The binder covers a surface of a WGR domain-containing protein from Candidatus Bandiella numerosa that spans several strands and the loops beside them, mixing hydrophobic side chains with polar and charged groups. The binder is a nanobody, numbered sequentially along its chain rather than by an antibody scheme. All structures here are computed, and every gain, loss or tie is likewise an estimate rather than a measurement.

Target sequence: MTNSLKYKAKYSSALPVIQSHLWKRYYFESKDRYYIVILQQDLFHEWSIIKCYGGKDNKLGNLIIQSCDSYDEAINEIEEIKKTRKAHKYVLKYRK

Starting nanobody: QVQLVESGGGLVQTGDSLRLSCAASGRTSDIYMMGWFRQAPGKERELVAAIYWSSGTTYYADFAKGRFTISRDNAKNMLYLRMSSLKPEDTAVYYCAAELVIRSPENAGLVTYWGQGTQVTVSS

Predicted complex (target, then binder):
Amino acid sequence: MTNSLKYKAKYSSALPVIQSHLWKRYYFESKDRYYIVILQQDLFHEWSIIKCYGGKDNKLGNLIIQSCDSYDEAINEIEEIKKTRKAHKYVLKYRK
Amino acid sequence: QVQLVESGGGLVQTGDSLRLSCAASGRTSDIYMMGWFRQAPGKERELVAAIYWSSGTTYYADFAKGRFTISRDNAKNMLYLRMSSLKPEDTAVYYCAAELVIRSPENAGLVTYWGQGTQVTVSS
Repeated sequence: MTNSLKYKAKYSSALPVIQSHLWKRYYFESKDRYYIVILQQDLFHEWSIIKCYGGKDNKLGNLIIQSCDSYDEAINEIEEIKKTRKAHKYVLKYRK
Repeated sequence: QVQLVESGGGLVQTGDSLRLSCAASGRTSDIYMMGWFRQAPGKERELVAAIYWSSGTTYYADFAKGRFTISRDNAKNMLYLRMSSLKPEDTAVYYCAAELVIRSPENAGLVTYWGQGTQVTVSS
């Protein structure tokens, strides 16, 4: 189990703090394909990157969930994903 | 979508044991993780224990280690929490939670569904 970066201890348990204002969603697409990246915390409050991608006319896409040791690690990984998607001719359509 | 129904709460004495159950129904094939949370009056909801649904790997909050055991039955879609050596500070509403992975492009991500909760009251 990986640790999340903690800024302040607030609870009787040792769980990392939920910081939902830092959760992000990125939607990339090319002509026939989509690639979605979600940054959020899971039930353990650990930072996770969820990648959902496939063909736009495909009912079932691929799904990868990647655990991250910290928010900073997750942000670094997302910046690498942006570079890779651009290199593969994807355009970032929106982010939230 | 899943529906979660907790049972097994009640009034018990300090030192007693209690077993909580949570029945999951609906789109249970999408369950990634399940867990128990609790919330006492005036406090924030806190994780008690959680389990990765497929592997059975568990995590416990520090206050629960040695006293509480989470378990599941994948075939019946049941989640359990055995609580022993109960203390007045364990008094809370206990919630079952399921985290599902949603694959649709518009809604992809991890989404948590909650039960309505079951009250556990531990008297001194």

At the start, the nanobody's CDR1, CDR2, framework and part of CDR3 surround the target loop bearing D42, L43 and F44. CDR3 also runs across the strands, meeting target R25, Y34, Q40, I50, C52 and L63. Each trial alters the parent sequence, meaning the best design so far, and every substitution is in the binder.

## Trial 1

Problem: What does E99L, in CDR3, do to the starting design?

Solution: The predicted effect is neutral. Glutamate lies against target D42 and L43 and hydrogen-bonds to the L43 backbone. Leucine keeps the packing without that bond, while binder L110 loses contact with D42. Removing a negative charge near an aspartate may offset these losses.

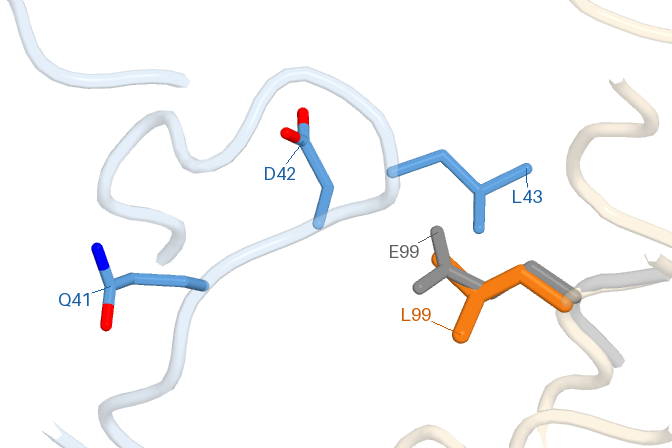
E99L is shown with target Q41, D42 and L43, with the old side chain gray, the new one orange and target residues blue. Throughout, dashed lines are the polar contacts of just the one model drawn; the description keeps to bonds found in a majority of the models.

## Trial 2

Problem: How does the CDR3 pair L110D and T112D fare?

Solution: Predicted affinity decreases, and no reliable pose emerges. In the parent sequence, L110 rests on target Q40, D42 and I50, with a backbone hydrogen bond to Q40, and T112 touches target L43. Aspartates probably suit this partly hydrophobic, already acidic patch poorly, though neither is tested alone.

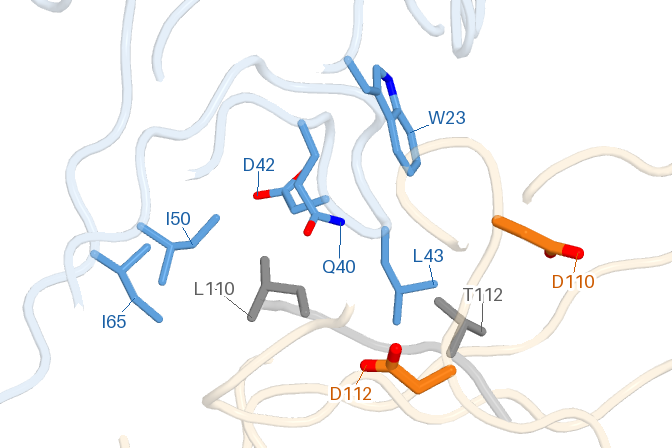
L110D and T112D are overlaid on the earlier pose, near target Q40, D42, L43 and I50.

## Trial 3

Problem: What follows from M34R in CDR1?

Solution: Predicted affinity is essentially unchanged. Methionine and arginine both only graze target L43, so the new charge seems to have little to act on. Elsewhere, binder Y52 gains a hydrogen bond to target D42, with no evident benefit.

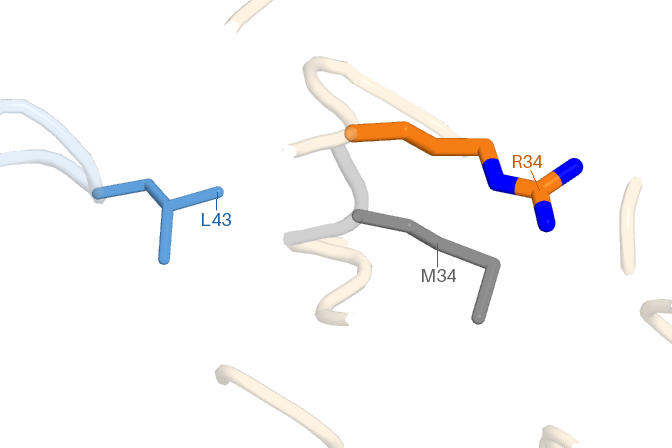
M34R is shown with target L43.

## Trial 4

Problem: What happens when Y32L in CDR1 accompanies L110W in CDR3?

Solution: The pair is predicted to impair binding severely, and the binder's placement becomes uncertain. Y32 originally rests on target I65, and L110 fits against target Q40, D42 and I50. Tryptophan may be too bulky there, or leucine may cover I65 less well than tyrosine; the trial cannot separate the two.

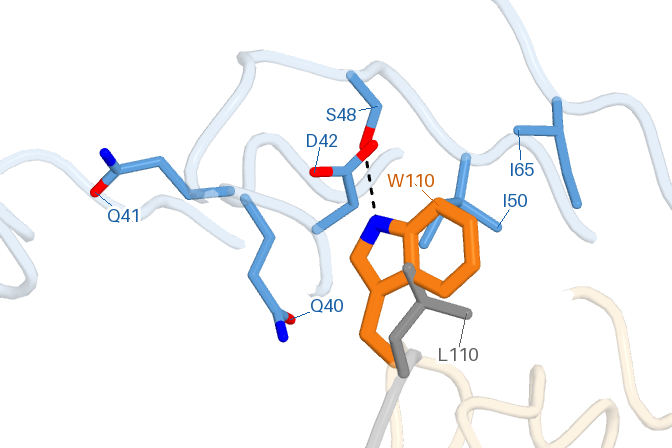
L110W is shown with target residues including Q40, D42, I50 and I65.

## Trial 5

Problem: What is the effect of V101I with A108E, both in CDR3?

Solution: The predicted effect is negative, with no dependable pose to inspect. Before the change, V101 touches target L63, while A108 sits on target C52 and hydrogen-bonds through its backbone to target R25. Glutamate might seem a partner for that arginine, but it could force a long, charged group into a snug hydrophobic site. The larger isoleucine may also contribute.

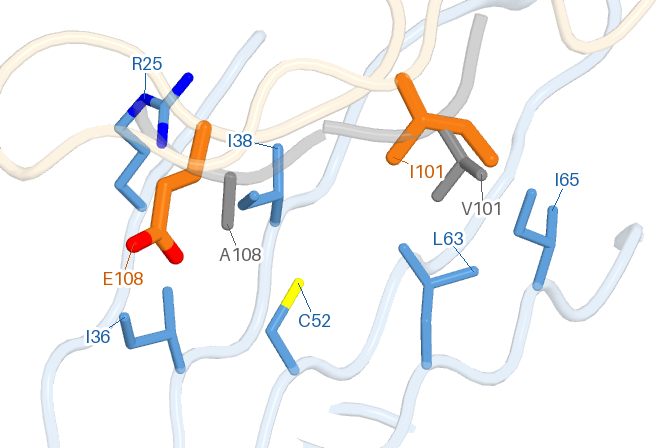
A108E and V101I are shown with target R25, I36, I38, C52, L63 and I65.

## Trial 6

Problem: How does M33Q in CDR1 compare with the parent sequence?

Solution: It is predicted to improve binding greatly. Glutamine retains methionine's packing against target D42, L43 and F44 and adds hydrogen bonds to D42 and the L43 backbone. Binder E99 gives up its own bond to that backbone and its D42 contact, and binder L47 leaves F44. A neutral amide of similar length plausibly satisfies the loop's polar groups while still covering its hydrophobic ones. M33Q enters the parent sequence.

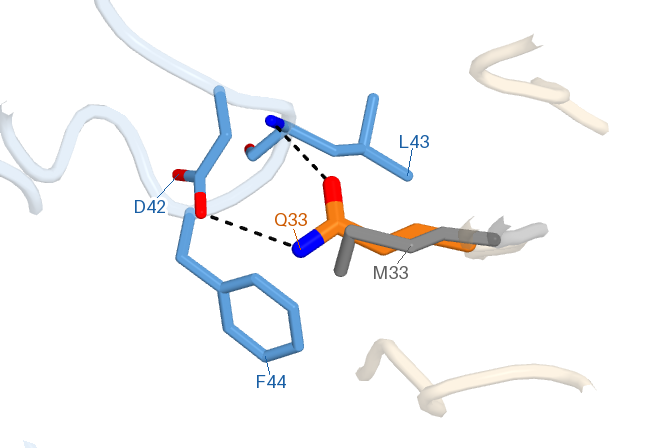
M33Q is shown with target D42, L43 and F44.

## Trial 7

Problem: With Q33 in place, what does E99L do?

Solution: Predicted affinity stays about level. Glutamate here touches target L43, and leucine reaches D42 as well. Meanwhile binder Y59, D62 and L110 lose their contacts with target L15, S13 and D42, respectively, which may cancel any gain.

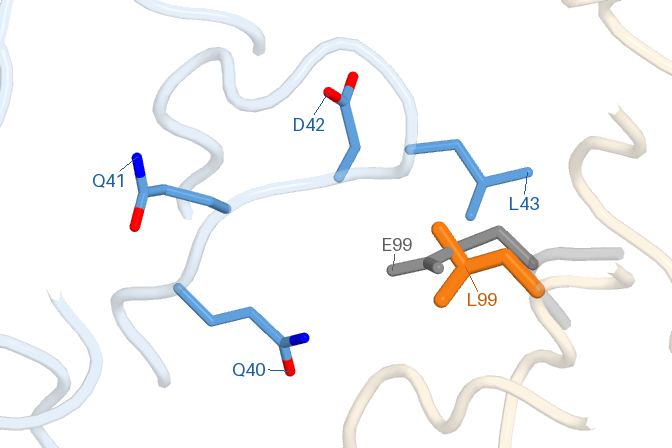
E99L is shown with target Q40, Q41, D42 and L43.

## Trial 8

Problem: What comes of Y52S in CDR2?

Solution: The predicted effect is negligible. Tyrosine lies against target F44, whereas serine finds no lasting partner, suggesting that this aromatic contact is dispensable. Binder E99 also takes over the bond to the target's L43 backbone from Q33, bringing its negative charge close to target D42.

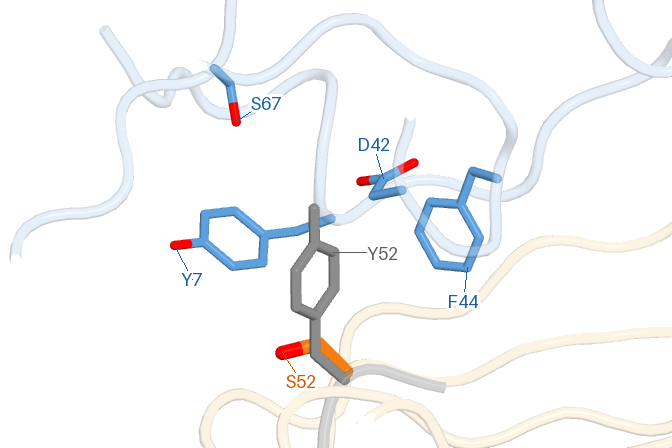
Y52S is shown with target Y7, D42, F44 and S67.

## Trial 9

Problem: How does A50S in CDR2 fare together with E106Y in CDR3?

Solution: The pair is predicted to destabilize the complex strongly. Serine touches target F44, as alanine does. Where glutamate only brushes target R25, tyrosine reaches target Y27, Y34 and K56 and hydrogen-bonds to the K56 backbone. However, the pose shifts, binder P105 leaves Y34, and binder Q33 cedes its bond with the target's L43 backbone to E99. The new contacts may cost too much rearrangement, or a hydroxyl may be unwelcome beside F44; neither substitution is isolated.

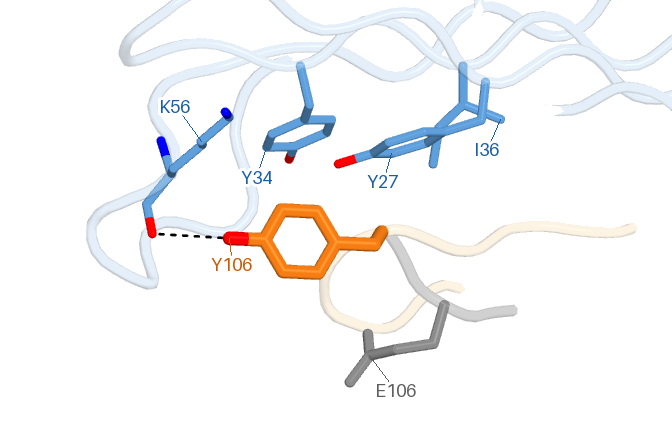
E106Y is shown with target Y27, Y34, I36 and K56.

## Trial 10

Problem: What does A108P do in CDR3?

Solution: Predicted affinity hardly moves. Proline preserves the backbone hydrogen bond to target R25 and the contact with C52, and extends to target I36 and I38, while binder Y59 loses target L15. A compact nonpolar ring apparently fits, but its extra packing brings no net advantage.

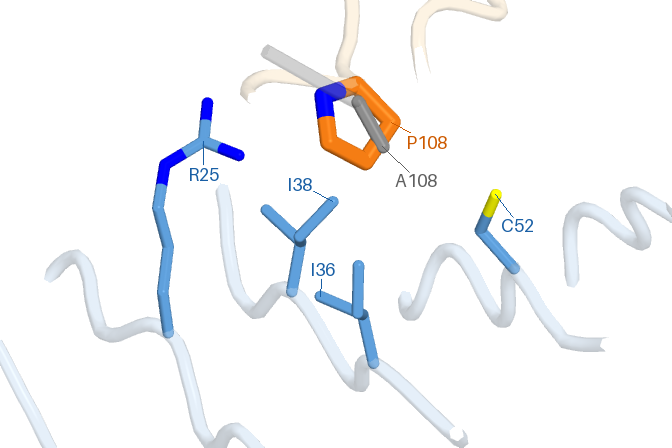
A108P is shown with target R25, I36, I38 and C52.

## Trial 11

Problem: What results from combining Y52K in CDR2 with V101A in CDR3?

Solution: Predicted affinity increases. Lysine gives up tyrosine's contact with target F44 and finds no steady replacement, while alanine trades valine's packing on target L63 for a light touch on L63 and I65. The pose shifts: binder L47 returns to F44, and E99 again engages target D42 and the L43 backbone as Q33 loses its hydrogen bonds there.

These contacts do not readily explain the gain. Smaller bulk at 101 may let the binder settle, or lysine may complement the acidic loop from a distance. Both substitutions join the parent sequence, with the credit undivided.

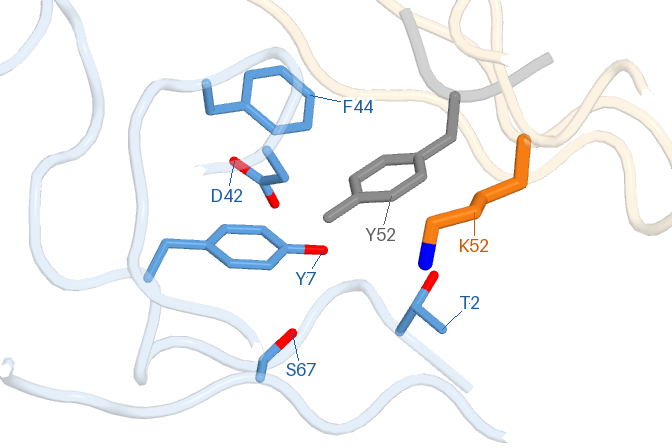
Y52K is shown with target residues including Y7, D42 and F44.

## Trial 12

Problem: How does this parent sequence respond to E99L with I102L, both in CDR3?

Solution: The predicted effect is neutral. L99 keeps the packing on target D42 and L43 but loses the hydrogen bond, and position 102 only skims target L63 either way. In a shifted pose, binder Q33 recovers its bonds to D42 and the L43 backbone, perhaps compensating. Binder L47 leaves target F44, and L110 leaves target D42 and I65.

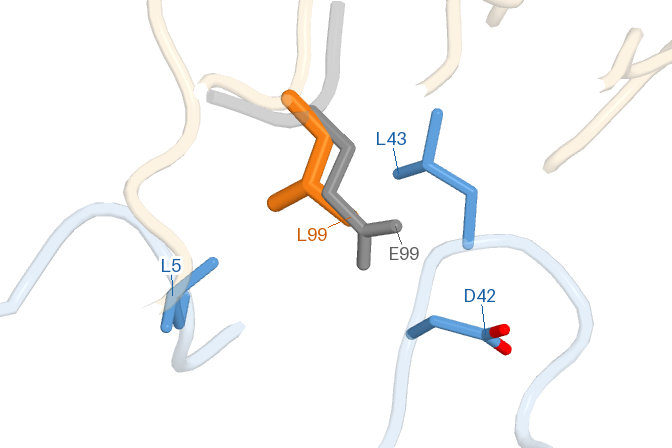
E99L is shown with target L5, D42 and L43.

## Trial 13

Problem: What if I102L is paired with S104D, also in CDR3?

Solution: Predicted affinity is much the same. Position 102 remains at the margin of target L63. Serine brushes target K59 and L60, and aspartate only K59, so the opposite charges apparently make no firm pair.

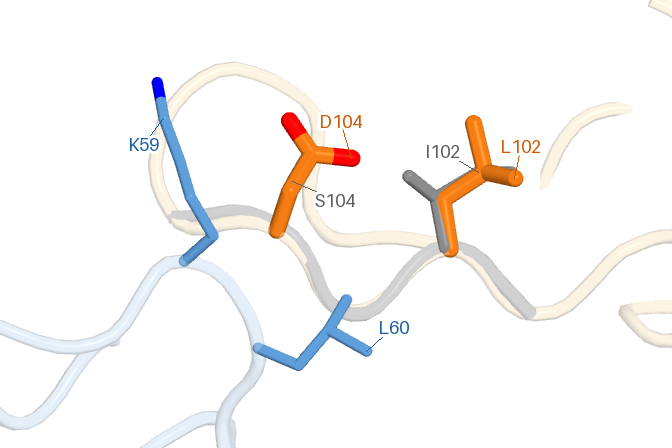
S104D and I102L are shown with target K59 and L60.

## Trial 14

Problem: What does S104D do alone?

Solution: It is predicted to leave binding about as it was. Aspartate has no persistent target contact, even with K59, and probably faces solvent. Binder A101 gains packing on target L63, while binder R103 loses its backbone hydrogen bond to target G61.

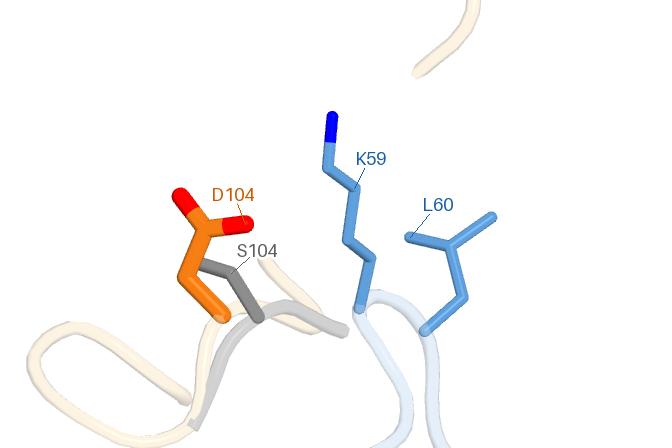
S104D is shown with target K59 and L60.

## Trial 15

Problem: What is the consequence of T58L in CDR2?

Solution: No appreciable change in affinity is predicted. Threonine has no steady partner, and leucine merely skirts target K8, A9 and K10, probably too lightly to bury much surface. Binder R103 gains target L60, while Q33 and L110 lose target L43 and I65, respectively.

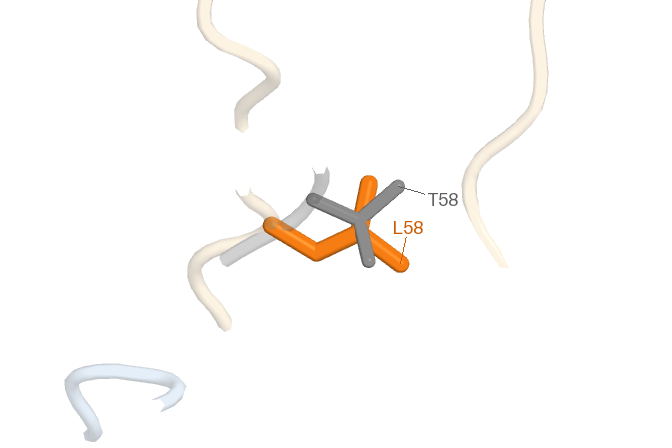
T58L is shown, with no target residue close enough to be drawn.

## Trial 16

Problem: How does T112S in CDR3 fare?

Solution: The predicted stability of the complex holds steady. Without threonine's methyl group, serine scarcely reaches target L43, and binder Q33 also loses that contact. New packing by binder A97 on L43 and F37 on target F44 may make up the difference.

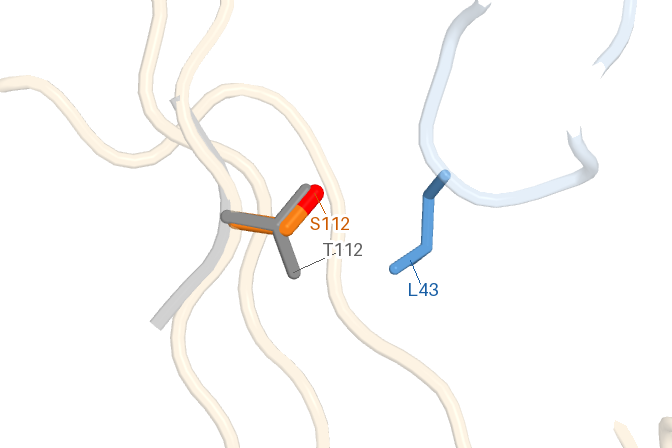
T112S is shown with target L43.

## Trial 17

Problem: What does N107P do in CDR3?

Solution: It is predicted to impair binding. Asparagine has no stable target contact and proline only grazes target R25, yet the pose shifts. Binder S104 replaces P105 against target Y34, binder A101 meets target L63, and binder R103 exchanges its backbone-to-backbone bond with target G61 for a side-chain bond. Proline's restricted backbone probably distorts the loop that positions these residues.

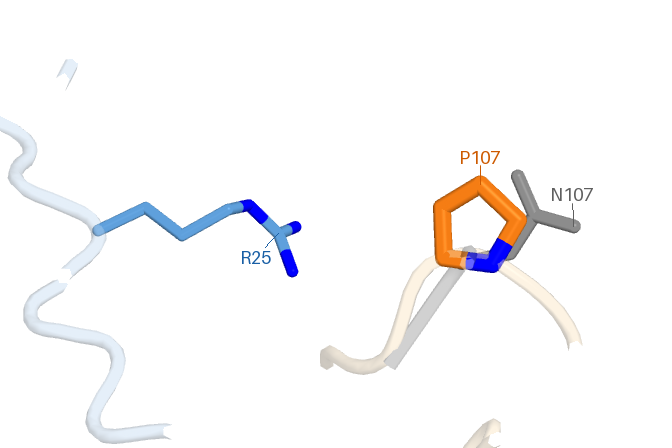
N107P is shown with target R25.

## Trial 18

Problem: What is the effect of E99M in CDR3?

Solution: Predicted affinity is about equal to that of the parent sequence. Like leucine in trial 12, methionine lies against target D42 and L43 without a hydrogen bond, and the pose shifts so that binder Q33 bonds to both. Binder L47 again leaves target F44, and L110 leaves target D42 and I65.

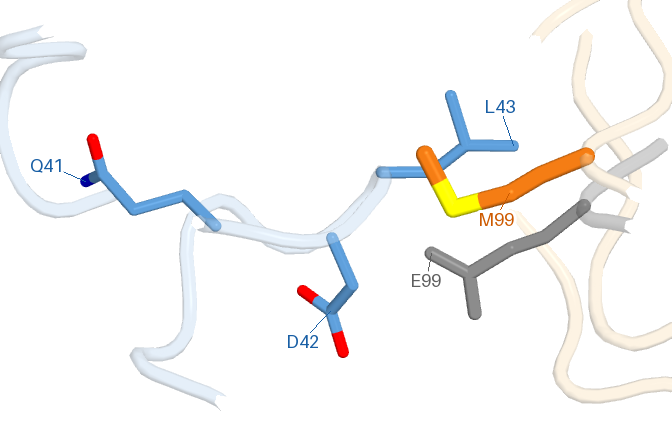
E99M is shown with target Q41, D42 and L43.

## What the predictions favor

The best design carries M33Q, Y52K and V101A. It has a confidently modelled interface and is predicted to bind far better than the start.

Final sequence: QVQLVESGGGLVQTGDSLRLSCAASGRTSDIYQMGWFRQAPGKERELVAAIKWSSGTTYYADFAKGRFTISRDNAKNMLYLRMSSLKPEDTAVYYCAAELAIRSPENAGLVTYWGQGTQVTVSS

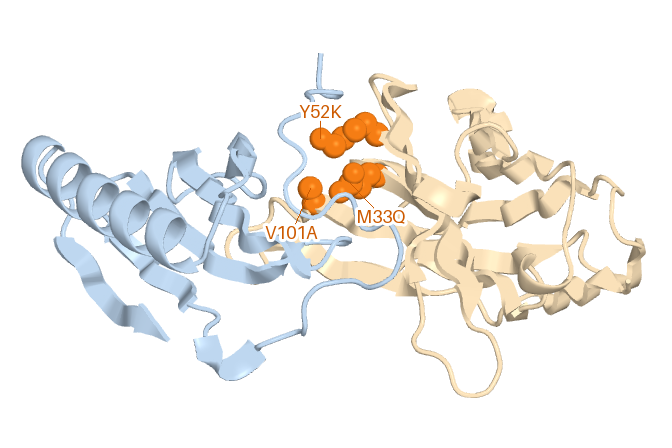
The final complex is shown with the target pale blue, the binder pale orange and the side chains that differ from the start as orange spheres.

The predictions favor enclosing target L43 and F44 with binder Q33, F37, L47, A50 and T112, while offering the L43 backbone a hydrogen bond. Glutamine at 33 is the one substitution that brings a predicted gain alone, although E99 supplies that bond in the final model. With Q33 present, position 99 accepts glutamate, leucine or methionine. Position 52 needs no aromatic ring, and lysine there is favored in combination with alanine at 101.

Across the strands, the models favor retaining binder Y32 on target I65, P105 on target Y34, and the backbone bonds from binder R103, A108 and L110 to target G61, R25 and Q40. Position 108 suits a compact nonpolar residue, and 110 appears to suit leucine.

Proline at 107 is best avoided. On the weaker evidence of paired substitutions, so are acidic residues at 108, 110 and 112, tryptophan at 110 with leucine at 32, and tyrosine at 106 with serine at 50. The changes tried at marginal positions 34, 58, 102 and 104 offer no predicted gain.